The starting design was a nanobody set against a carboxymuconolactone decarboxylase-like domain-containing protein from Bacilli, with all three CDR loops touching the target.

The target sequence: MVNKPITEKLSPKFKDFTPDLSSYTDNILFKEVWLDEKLDSKTRSIVTLTILATLGNTEQMPFHLEIAYKNGVTKDELSALCTHLAFYIGWPQAMALLNKIIL

The starting nanobody: QVQLQESGGGLVQAGGSLRLSCAASRSIDDFTIMNWYRQPPGMQRELVATITNYDITNYADSVKGRFTISRDRARNTVYLQMNSLKPEDTGVYYCNAKVYESIDGDTEEYWGQGTQVTVSS

The predicted pose of the binder on its target:
């Protein structure tokens, strides 16, 4: 069985205001899309981190870095990822991801 | 529910060493970040050292080169090795752990009860 993340839910504080988003996050995104084995969860984590870095969405990086750790993304792979991304999305966006990795 | 228990504090002469331990009630691989804080007498709590689940560490400038944070995954324990202690290192030392449990970046944070370190001149 492929390991499945269980802590990737939207915070309860959004449940009342955006109940549909909360339901789709918990029940479709994390219970169906992330569990679909056509793309393994390690690769999905690398893709997701790449998207967050590209868009500059730093607030969601720590959550997805924890998911990446649980999905088997290694420290060396994160180092290589940040280096690789700098050449394609630029130093500032790659450094934003690097800063979340190192603290 | 997670419990953190510090131990290893005490009275030590300046220049001495102590090793603090923080035992967790479950696997420390579940915590994204584990920290040591200290609260000197009459002052606010301050961050001393950090270790991530990737074993990346950071230290306050006042302790760099003297303190080392580490962890033992088999024992679910984080350590703070404190060398070359100074009277200024006196305070209550707290273990702290964070996990990012939701996609919006909210954290769950856990604190120990603290252990007293007193460095005499």
């Amino acid at each position: 069985m492929v390991n499945k993340p269980i802590t990737e839910k939207l915070s309860p504080k959004f449940k009342d205001f955006t109940p549909d988003l909360s339901s789709y996050t918990d029940n479709i995104l994390f219970k169906e899309v992330w569990l679909d084995e056509k793309l393994d969860s390690k690769t999905r984590s690398i893709v997701t981190l790449t998207i967050l870095a590209t868009l500059g969405n730093t607030e969601q990086m720590p959550f997805h870095l924890e998911i990446a750790y649980k999905n088997g993304v290694t420290k060396d792979e994160l180092s290589a990822l940040c280096t690789h991304l700098a050449f394609y999305i630029g130093w500032p966006q790659a450094m934003a991801l690097l800063n979340k990795i190192i603290l | 529910q997670v419990q953190l228990q510090e131990s290893g504090g005490g009275l030590v002469q300046a220049g001495g060493s102590l090793r603090l331990s923080c035992a967790a009630s479950r696997s420390i691989d579940d915590f994204t970040i584990m920290n040591w804080y200290r609260q000197p007498p009459g002052m606010q709590r301050e961050l001393v050292a950090t270790i991530t689940n990737y074993d990346i560490t950071n230290y306050a400038d006042s302790v760099k080169g003297r303190f080392t944070i580490s962890r033992d995954r088999a024992r679910n324990t984080v350590y703070l090795q404190m060398n070359s202690l100074k009277p200024e290192d006196t305070g209550v030392y707290y273990c702290n752990a964070k996990v990012y449990e939701s996609i919006d970046g909210d954290t769950e944070e856990y604190w120990g009860q603290g252990t007293q370190v007193t460095v005499s001149s």

CDR1 met the target's E66 and Y69, CDR2 spanned from that helix to the target's C-terminus, and CDR3 lay along target residues K9 to F14. Numbering is sequential along each chain, not by an antibody scheme, and every mutation was in the binder. The structures, and each verdict on whether binding rose, fell or held, came from computation rather than measurement. Each step was compared with the best design so far, the incumbent.

The first step was T52→N + V99→R. T52 in CDR2 only grazed target I101 and L103, as V99 in CDR3 did target E66. The pair came out ahead in the prediction and was kept. N52 hydrogen-bonded to the target's I101 backbone and rested against L103, while R99 formed a salt bridge with target E8, despite the nearby positive K70. Either new link could explain the gain.

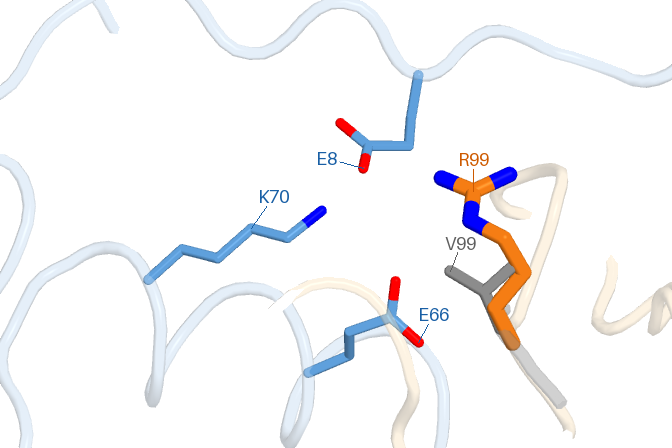
V99→R by target E8, E66 and K70, with the old side chain gray, the new one orange and target residues blue. Here and below, any dashes link polar atoms that lie close in one sampled model; only those that persist from model to model count as bonds in the text.

Next came I56→E + D106→Q. I56 in CDR2 lay against target K75, I101 and I102; D106 in CDR3 hydrogen-bonded to target S11 and paired with K13. This was a poorer predicted binder. E56 gained a salt bridge to target K75 but left I101, and Q106 held only target S11. The new ion pair apparently did not repay those losses.

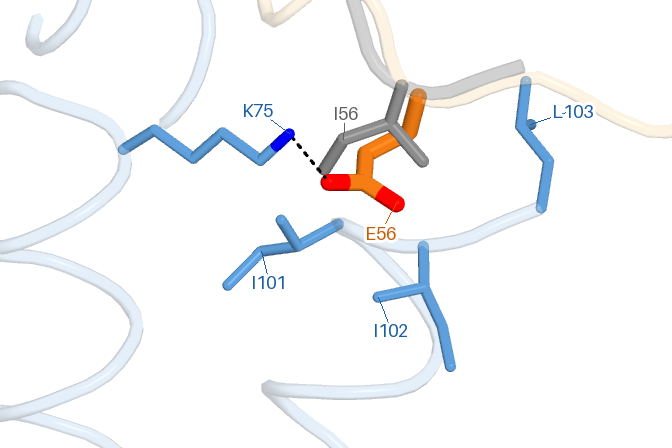
I56→E beside target K75, I101, I102 and L103.

Y54→F + D106→S changed the same aspartate and a CDR2 tyrosine that nestled among target Y69, K75 and L78, hydrogen-bonding to the Y69 and V73 backbones. The step was predicted to be tolerated, and the incumbent stayed. F54 lost those bonds but reached target L65; S106 gave up target K13, while binder D30 paired with target K70. The ring seemed to matter more than its hydroxyl.

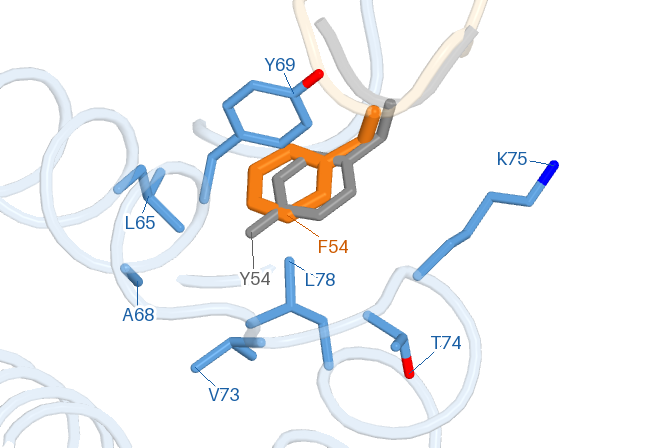
Y54→F among target L65, Y69, V73, K75 and L78.

In CDR3, S102→L + G105→R replaced a serine lying on target L10 and S11 and a glycine skimming target E59 and Q60. The result was computed to be unfavorable. L102 reached target L10, F30 and F63, R105 found no lasting partner, and binder I103 lost target L10. Leucine may have competed for its neighbor's site.

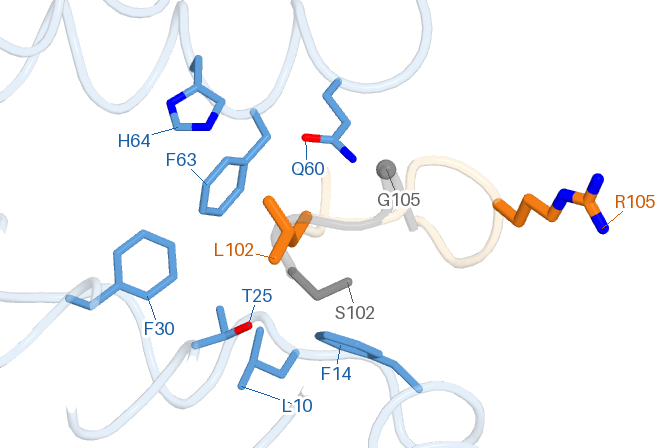
S102→L + G105→R near target L10, F30, Q60 and F63.

N52→L + G105→E altered that glycine and the asparagine bonded to the target's I101 backbone. It fell far behind in the prediction. No reliable pose emerged, so blaming the loss of the amide is only a guess.

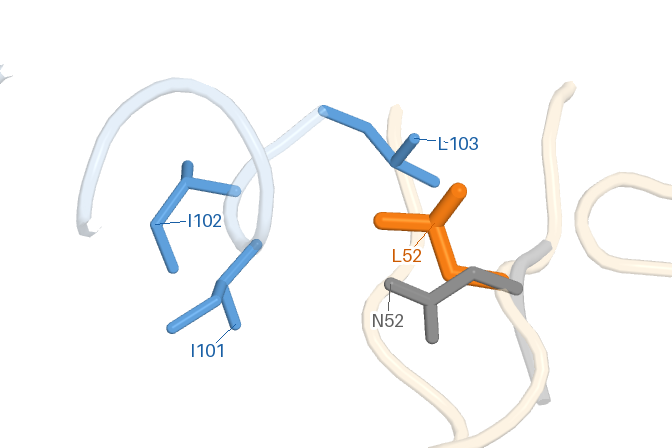
N52→L, laid onto the earlier design's pose, by target I101, I102 and L103.

N52→I + Y54→M replaced both CDR2 side chains that bonded to target backbone, at I101 and at Y69 and V73. It was expected to reduce affinity sharply, and the binder could not be placed with confidence. Removing an amide and a ring together perhaps left the loop unanchored.

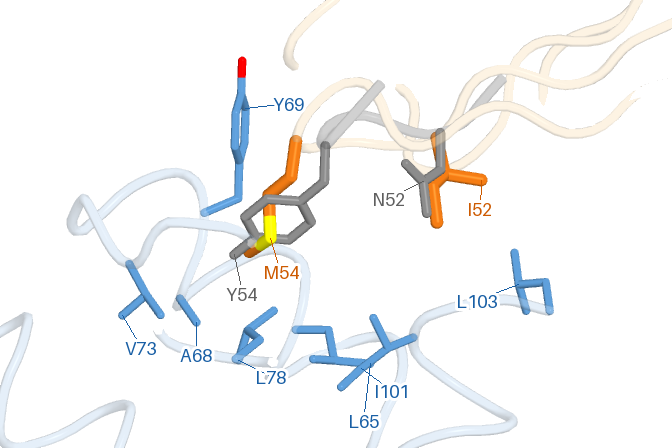
N52→I + Y54→M with target Y69, V73, L78, I101 and L103.

S102→W + G105→I returned to the serine on target L10 and S11 and the glycine near target Q60. This was a much poorer predicted binder. W102 touched target L10, F14, T25, Q60 and F63, but I105 held nothing steadily, and binder Y100 lost its backbone bond to target E66, as it had with L102 and R105. Bulk here probably displaced CDR3.

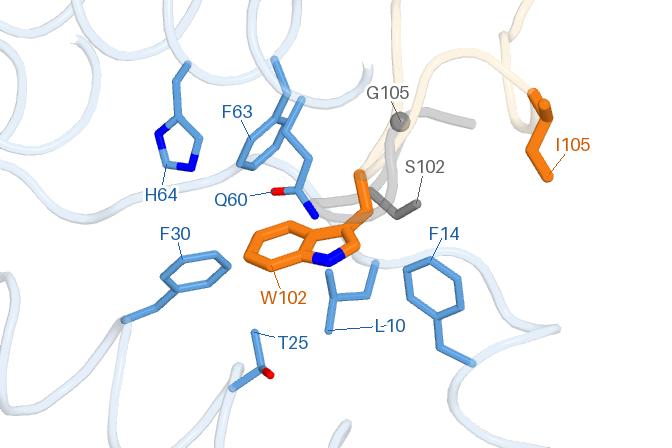
S102→W + G105→I near target L10, F14, T25 and F63, with the old binder laid onto the new pose.

T32→S + Y54→E changed a CDR1 threonine hydrogen-bonded to target E66, along with the tyrosine by target Y69 and L78. It was predicted to be severely damaging. There was no trustworthy pose, though a carboxylate would plausibly sit badly in the ring's largely nonpolar niche.

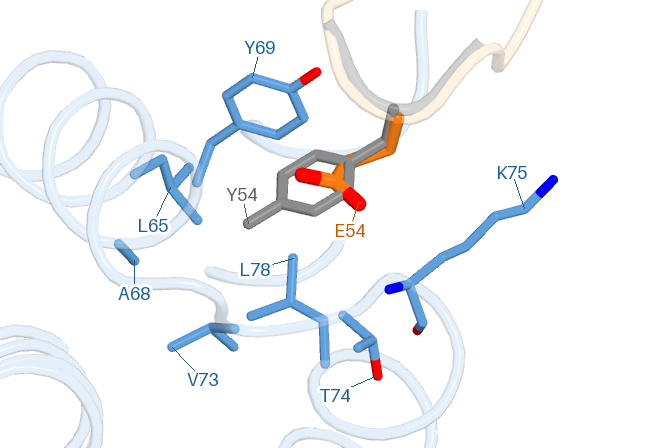
Y54→E, laid onto the earlier design's pose, among target L65, Y69, K75 and L78.

In D29→P + N52→Y, the outgoing residues hydrogen-bonded to target Y69 and I101, respectively. The combination was computed to be strongly unfavorable, and its placement was uncertain. Every replacement of N52 had fared badly, suggesting a need for its small polar side chain, although none was made alone.

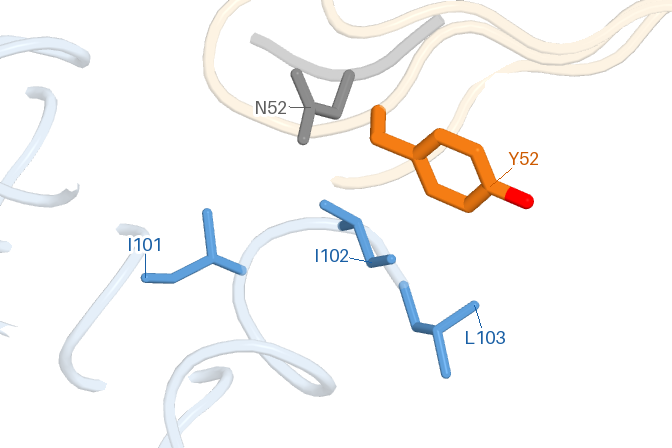
N52→Y beside target I101, I102 and L103.

T32→L + I56→F exchanged the threonine on target E66 and the isoleucine on target K75, I101 and I102. It was expected to enhance affinity and became the incumbent. L32 leaned on target P62 and E66, bonding to the latter through backbone; F56 added target L103; and binder D104 paired with target K13. Broader nonpolar contact at either site likely helped.

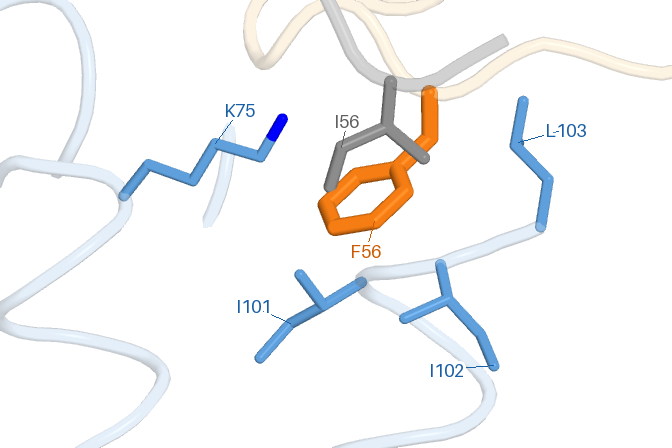
I56→F with target K75, I101, I102 and L103.

F56→W + Y100→H changed that phenylalanine and a CDR3 tyrosine resting on target P62 and F63, its backbone bonded to target E66. The prediction put it far behind. H100 kept those contacts and added a hydrogen bond, but W56 retained only target I102, and CDR3 lost links to target S11 and K13. The indole may have been too large, though histidine could share the blame.

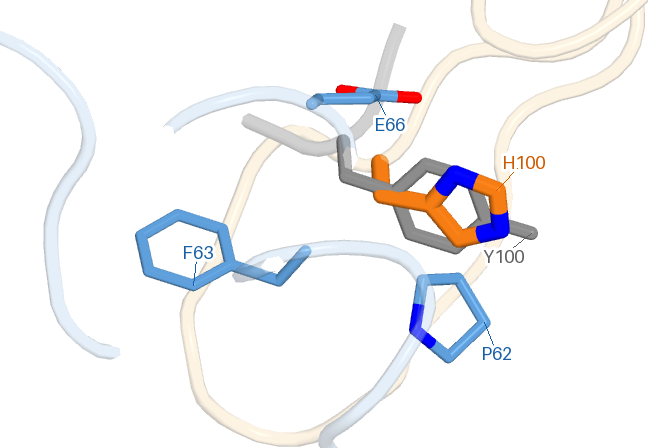
Y100→H by target P62, F63 and E66.

N53→F + Y54→F involved two CDR2 neighbors that both touched target Y69. It was predicted to be damaging. F53 spread onto target L65 and E66, while binder L32 and Y100 lost their backbone bonds to E66. Since F54 had been tolerated earlier, crowding by F53 seemed the likelier cause.

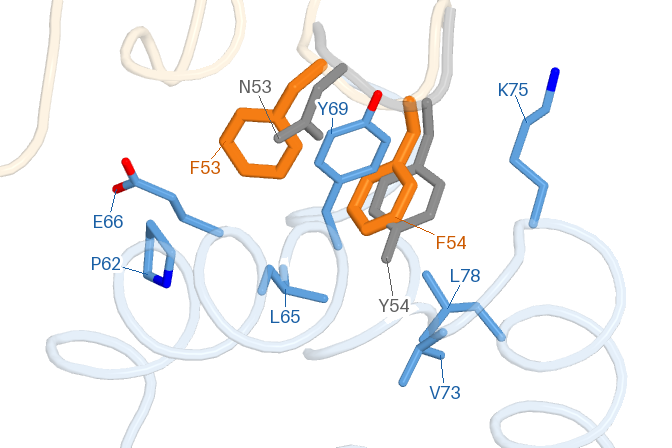
N53→F + Y54→F among target L65, E66, Y69 and L78.

D30→E + Y54→F combined the same ring mutation with one at a CDR1 aspartate that just brushed target E66 and K70. Predicted binding was essentially unchanged, and the incumbent remained. E30 stayed peripheral and F54 again reached target L65, reinforcing the idea that the hydroxyl was dispensable.

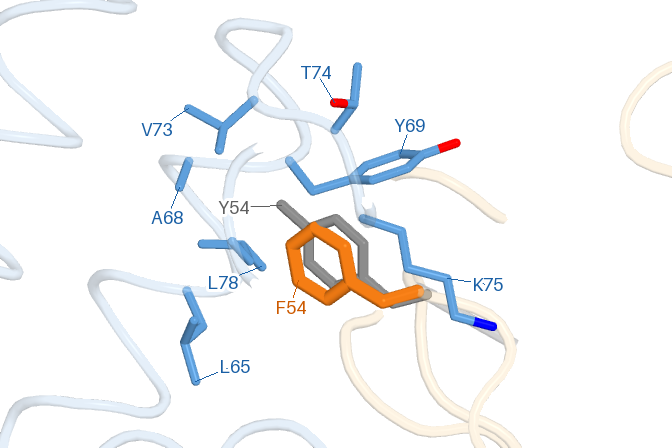
Y54→F with target L65, Y69, T74 and L78.

Y54→W + I103→P changed that tyrosine and a CDR3 isoleucine that sat on target L10, F30 and F63, with backbone bonds to K9 and Q60. This better predicted binder became the incumbent. W54 reached target L65 while keeping the V73 backbone bond. P103 lost the backbone bonds but preserved the nonpolar contacts, and binder S102 gained hydrogen bonds to target K9 and S11. Proline may have steadied the loop, or the larger ring may have fitted more snugly.

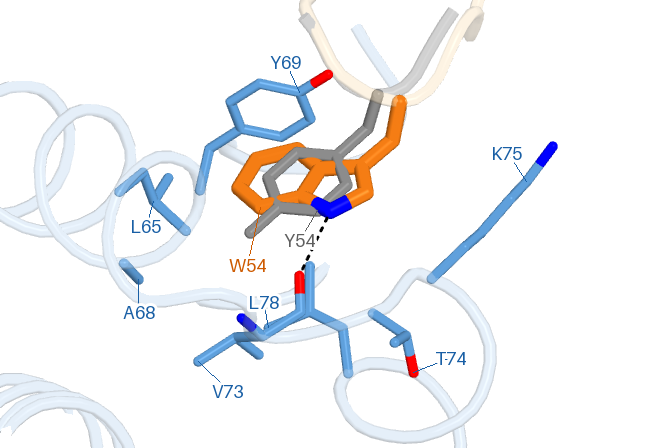
Y54→W among target L65, Y69, V73, K75 and L78.

W54→F + G105→Y replaced the tryptophan bonded to target V73 and the glycine near target E59. It was expected to reduce affinity. F54 lost that bond and Y105 touched target E59, while binder S102 shed its new bonds and P103 left target F30. Once more, a side chain at 105 may have distorted CDR3.

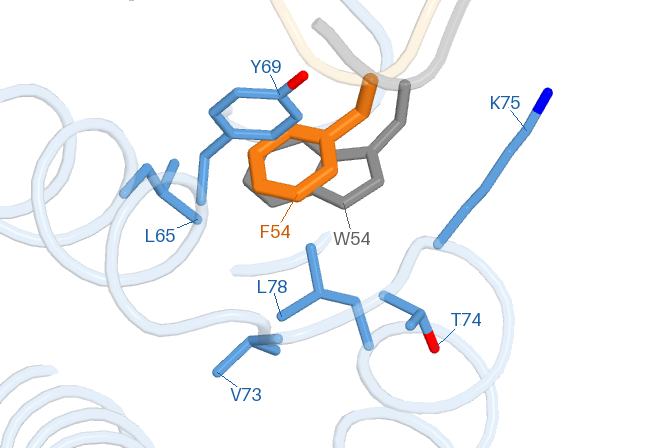
W54→F beside target L65, Y69, V73 and L78.

In CDR1, L32→F + I33→L changed the leucine on target P62, L65 and E66 and an isoleucine scarcely reaching target L103. The pair came out behind in the prediction. L33 remained marginal, and F32 merely grazed target E66, suggesting that the ring did not fit where leucine had.

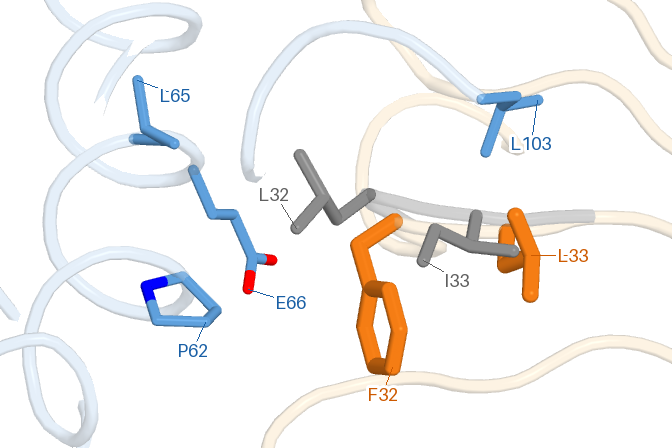
L32→F + I33→L with target P62, L65, E66 and L103.

L32→V + R99→W altered the same leucine and the arginine paired with target E8. It was computed to be highly unfavorable. V32 touched only target E66, W99 had no stable contact, and binder W54 and Y100 each lost a hydrogen bond. Shorter reach and the missing charge could both have contributed.

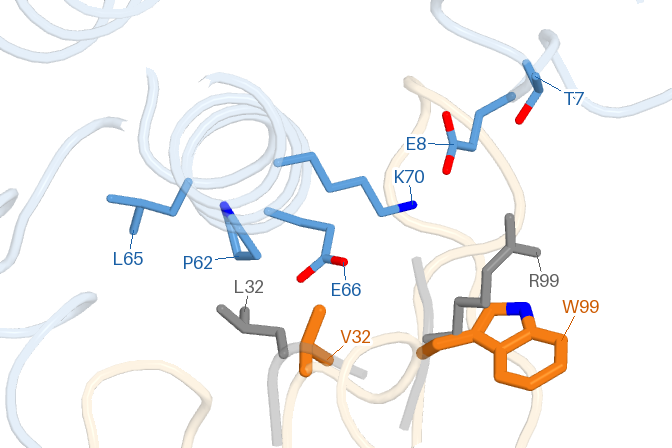
L32→V + R99→W near target E8, P62, L65, E66 and K70.

F31→A + D106→R replaced a CDR1 phenylalanine at the fringe of target E66 and the aspartate holding target S11 and K13. It made a poorer predicted binder. A31 stayed at the fringe, R106 simply lay against target S11, and binder D29 lost its bond to target Y69. Reversing the charge beside a lysine probably hurt, and F31 may have supported its own loop.

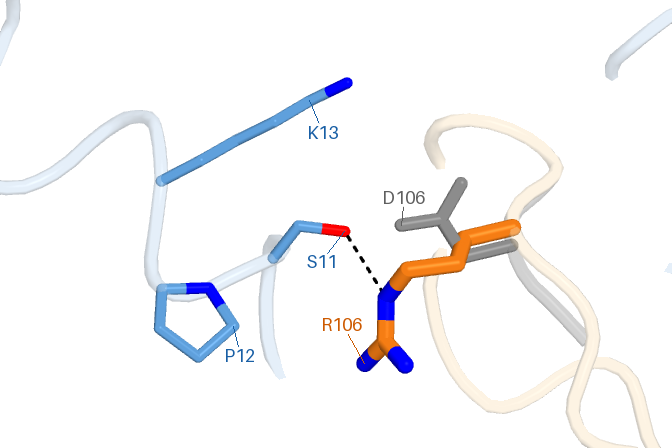
D106→R by target S11, P12 and K13.

N53→A + W54→F revisited the two CDR2 residues on target Y69. The prediction was about level, so the incumbent stood. Both still touched Y69, and F54 kept target L65 and L78, hinting that a smaller aromatic ring sufficed.

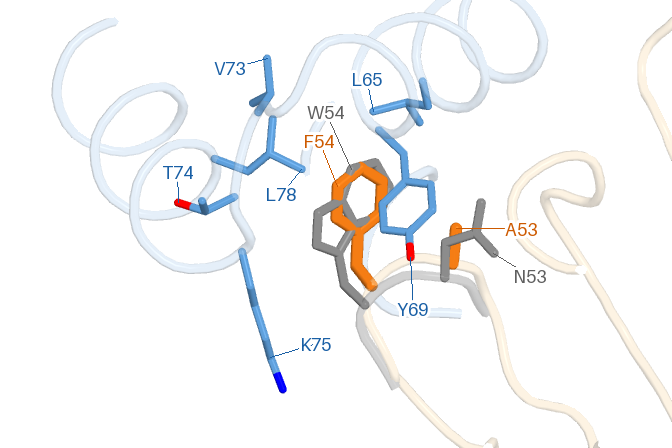
N53→A + W54→F among target L65, Y69, K75 and L78.

The best design overall therefore carried T32→L + T52→N + Y54→W + I56→F + V99→R + I103→P. It was a far better predicted binder than the start, with moderate confidence in its modelled interface.

Its sequence: QVQLQESGGGLVQAGGSLRLSCAASRSIDDFLIMNWYRQPPGMQRELVATINNWDFTNYADSVKGRFTISRDRARNTVYLQMNSLKPEDTGVYYCNAKRYESPDGDTEEYWGQGTQVTVSS

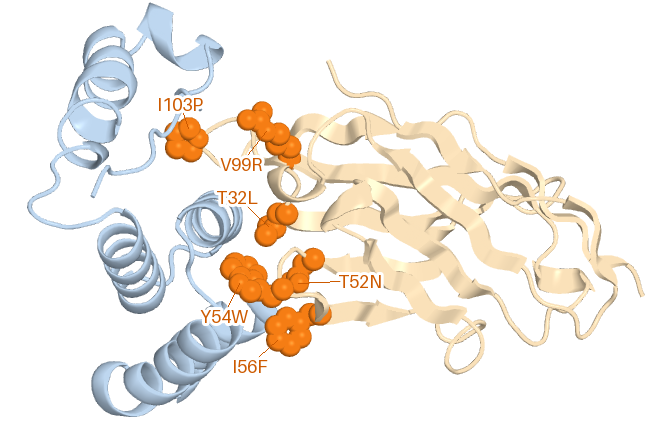
The whole final complex, target pale blue and binder pale orange, with side chains that differ from the start as orange spheres.

So what did this target want? Mutations came in pairs, so each lesson is an inference. In CDR2, the predictions favored an aromatic ring at 54 against target L65, Y69 and L78, with asparagine at 52 and phenylalanine at 56 on the target's C-terminus. In CDR1, they favored leucine at 32 against target P62 and E66. In CDR3, they favored tyrosine at 100 with its backbone bonded to target E66, a compact nonpolar residue such as proline at 103 on target L10, F30 and F63, and complementary charges: R99 for target E8 and D106 for target K13, though the latter was not indispensable.

The predictions went against designs with bulk at binder positions 53 or 102, a replacement for G105, a large hydrophobe at 52, no ring at 54, glutamate or tryptophan at 56, or a positive charge at 106. Extra contacts tended to pay only when the neighboring residues kept their hold on the target.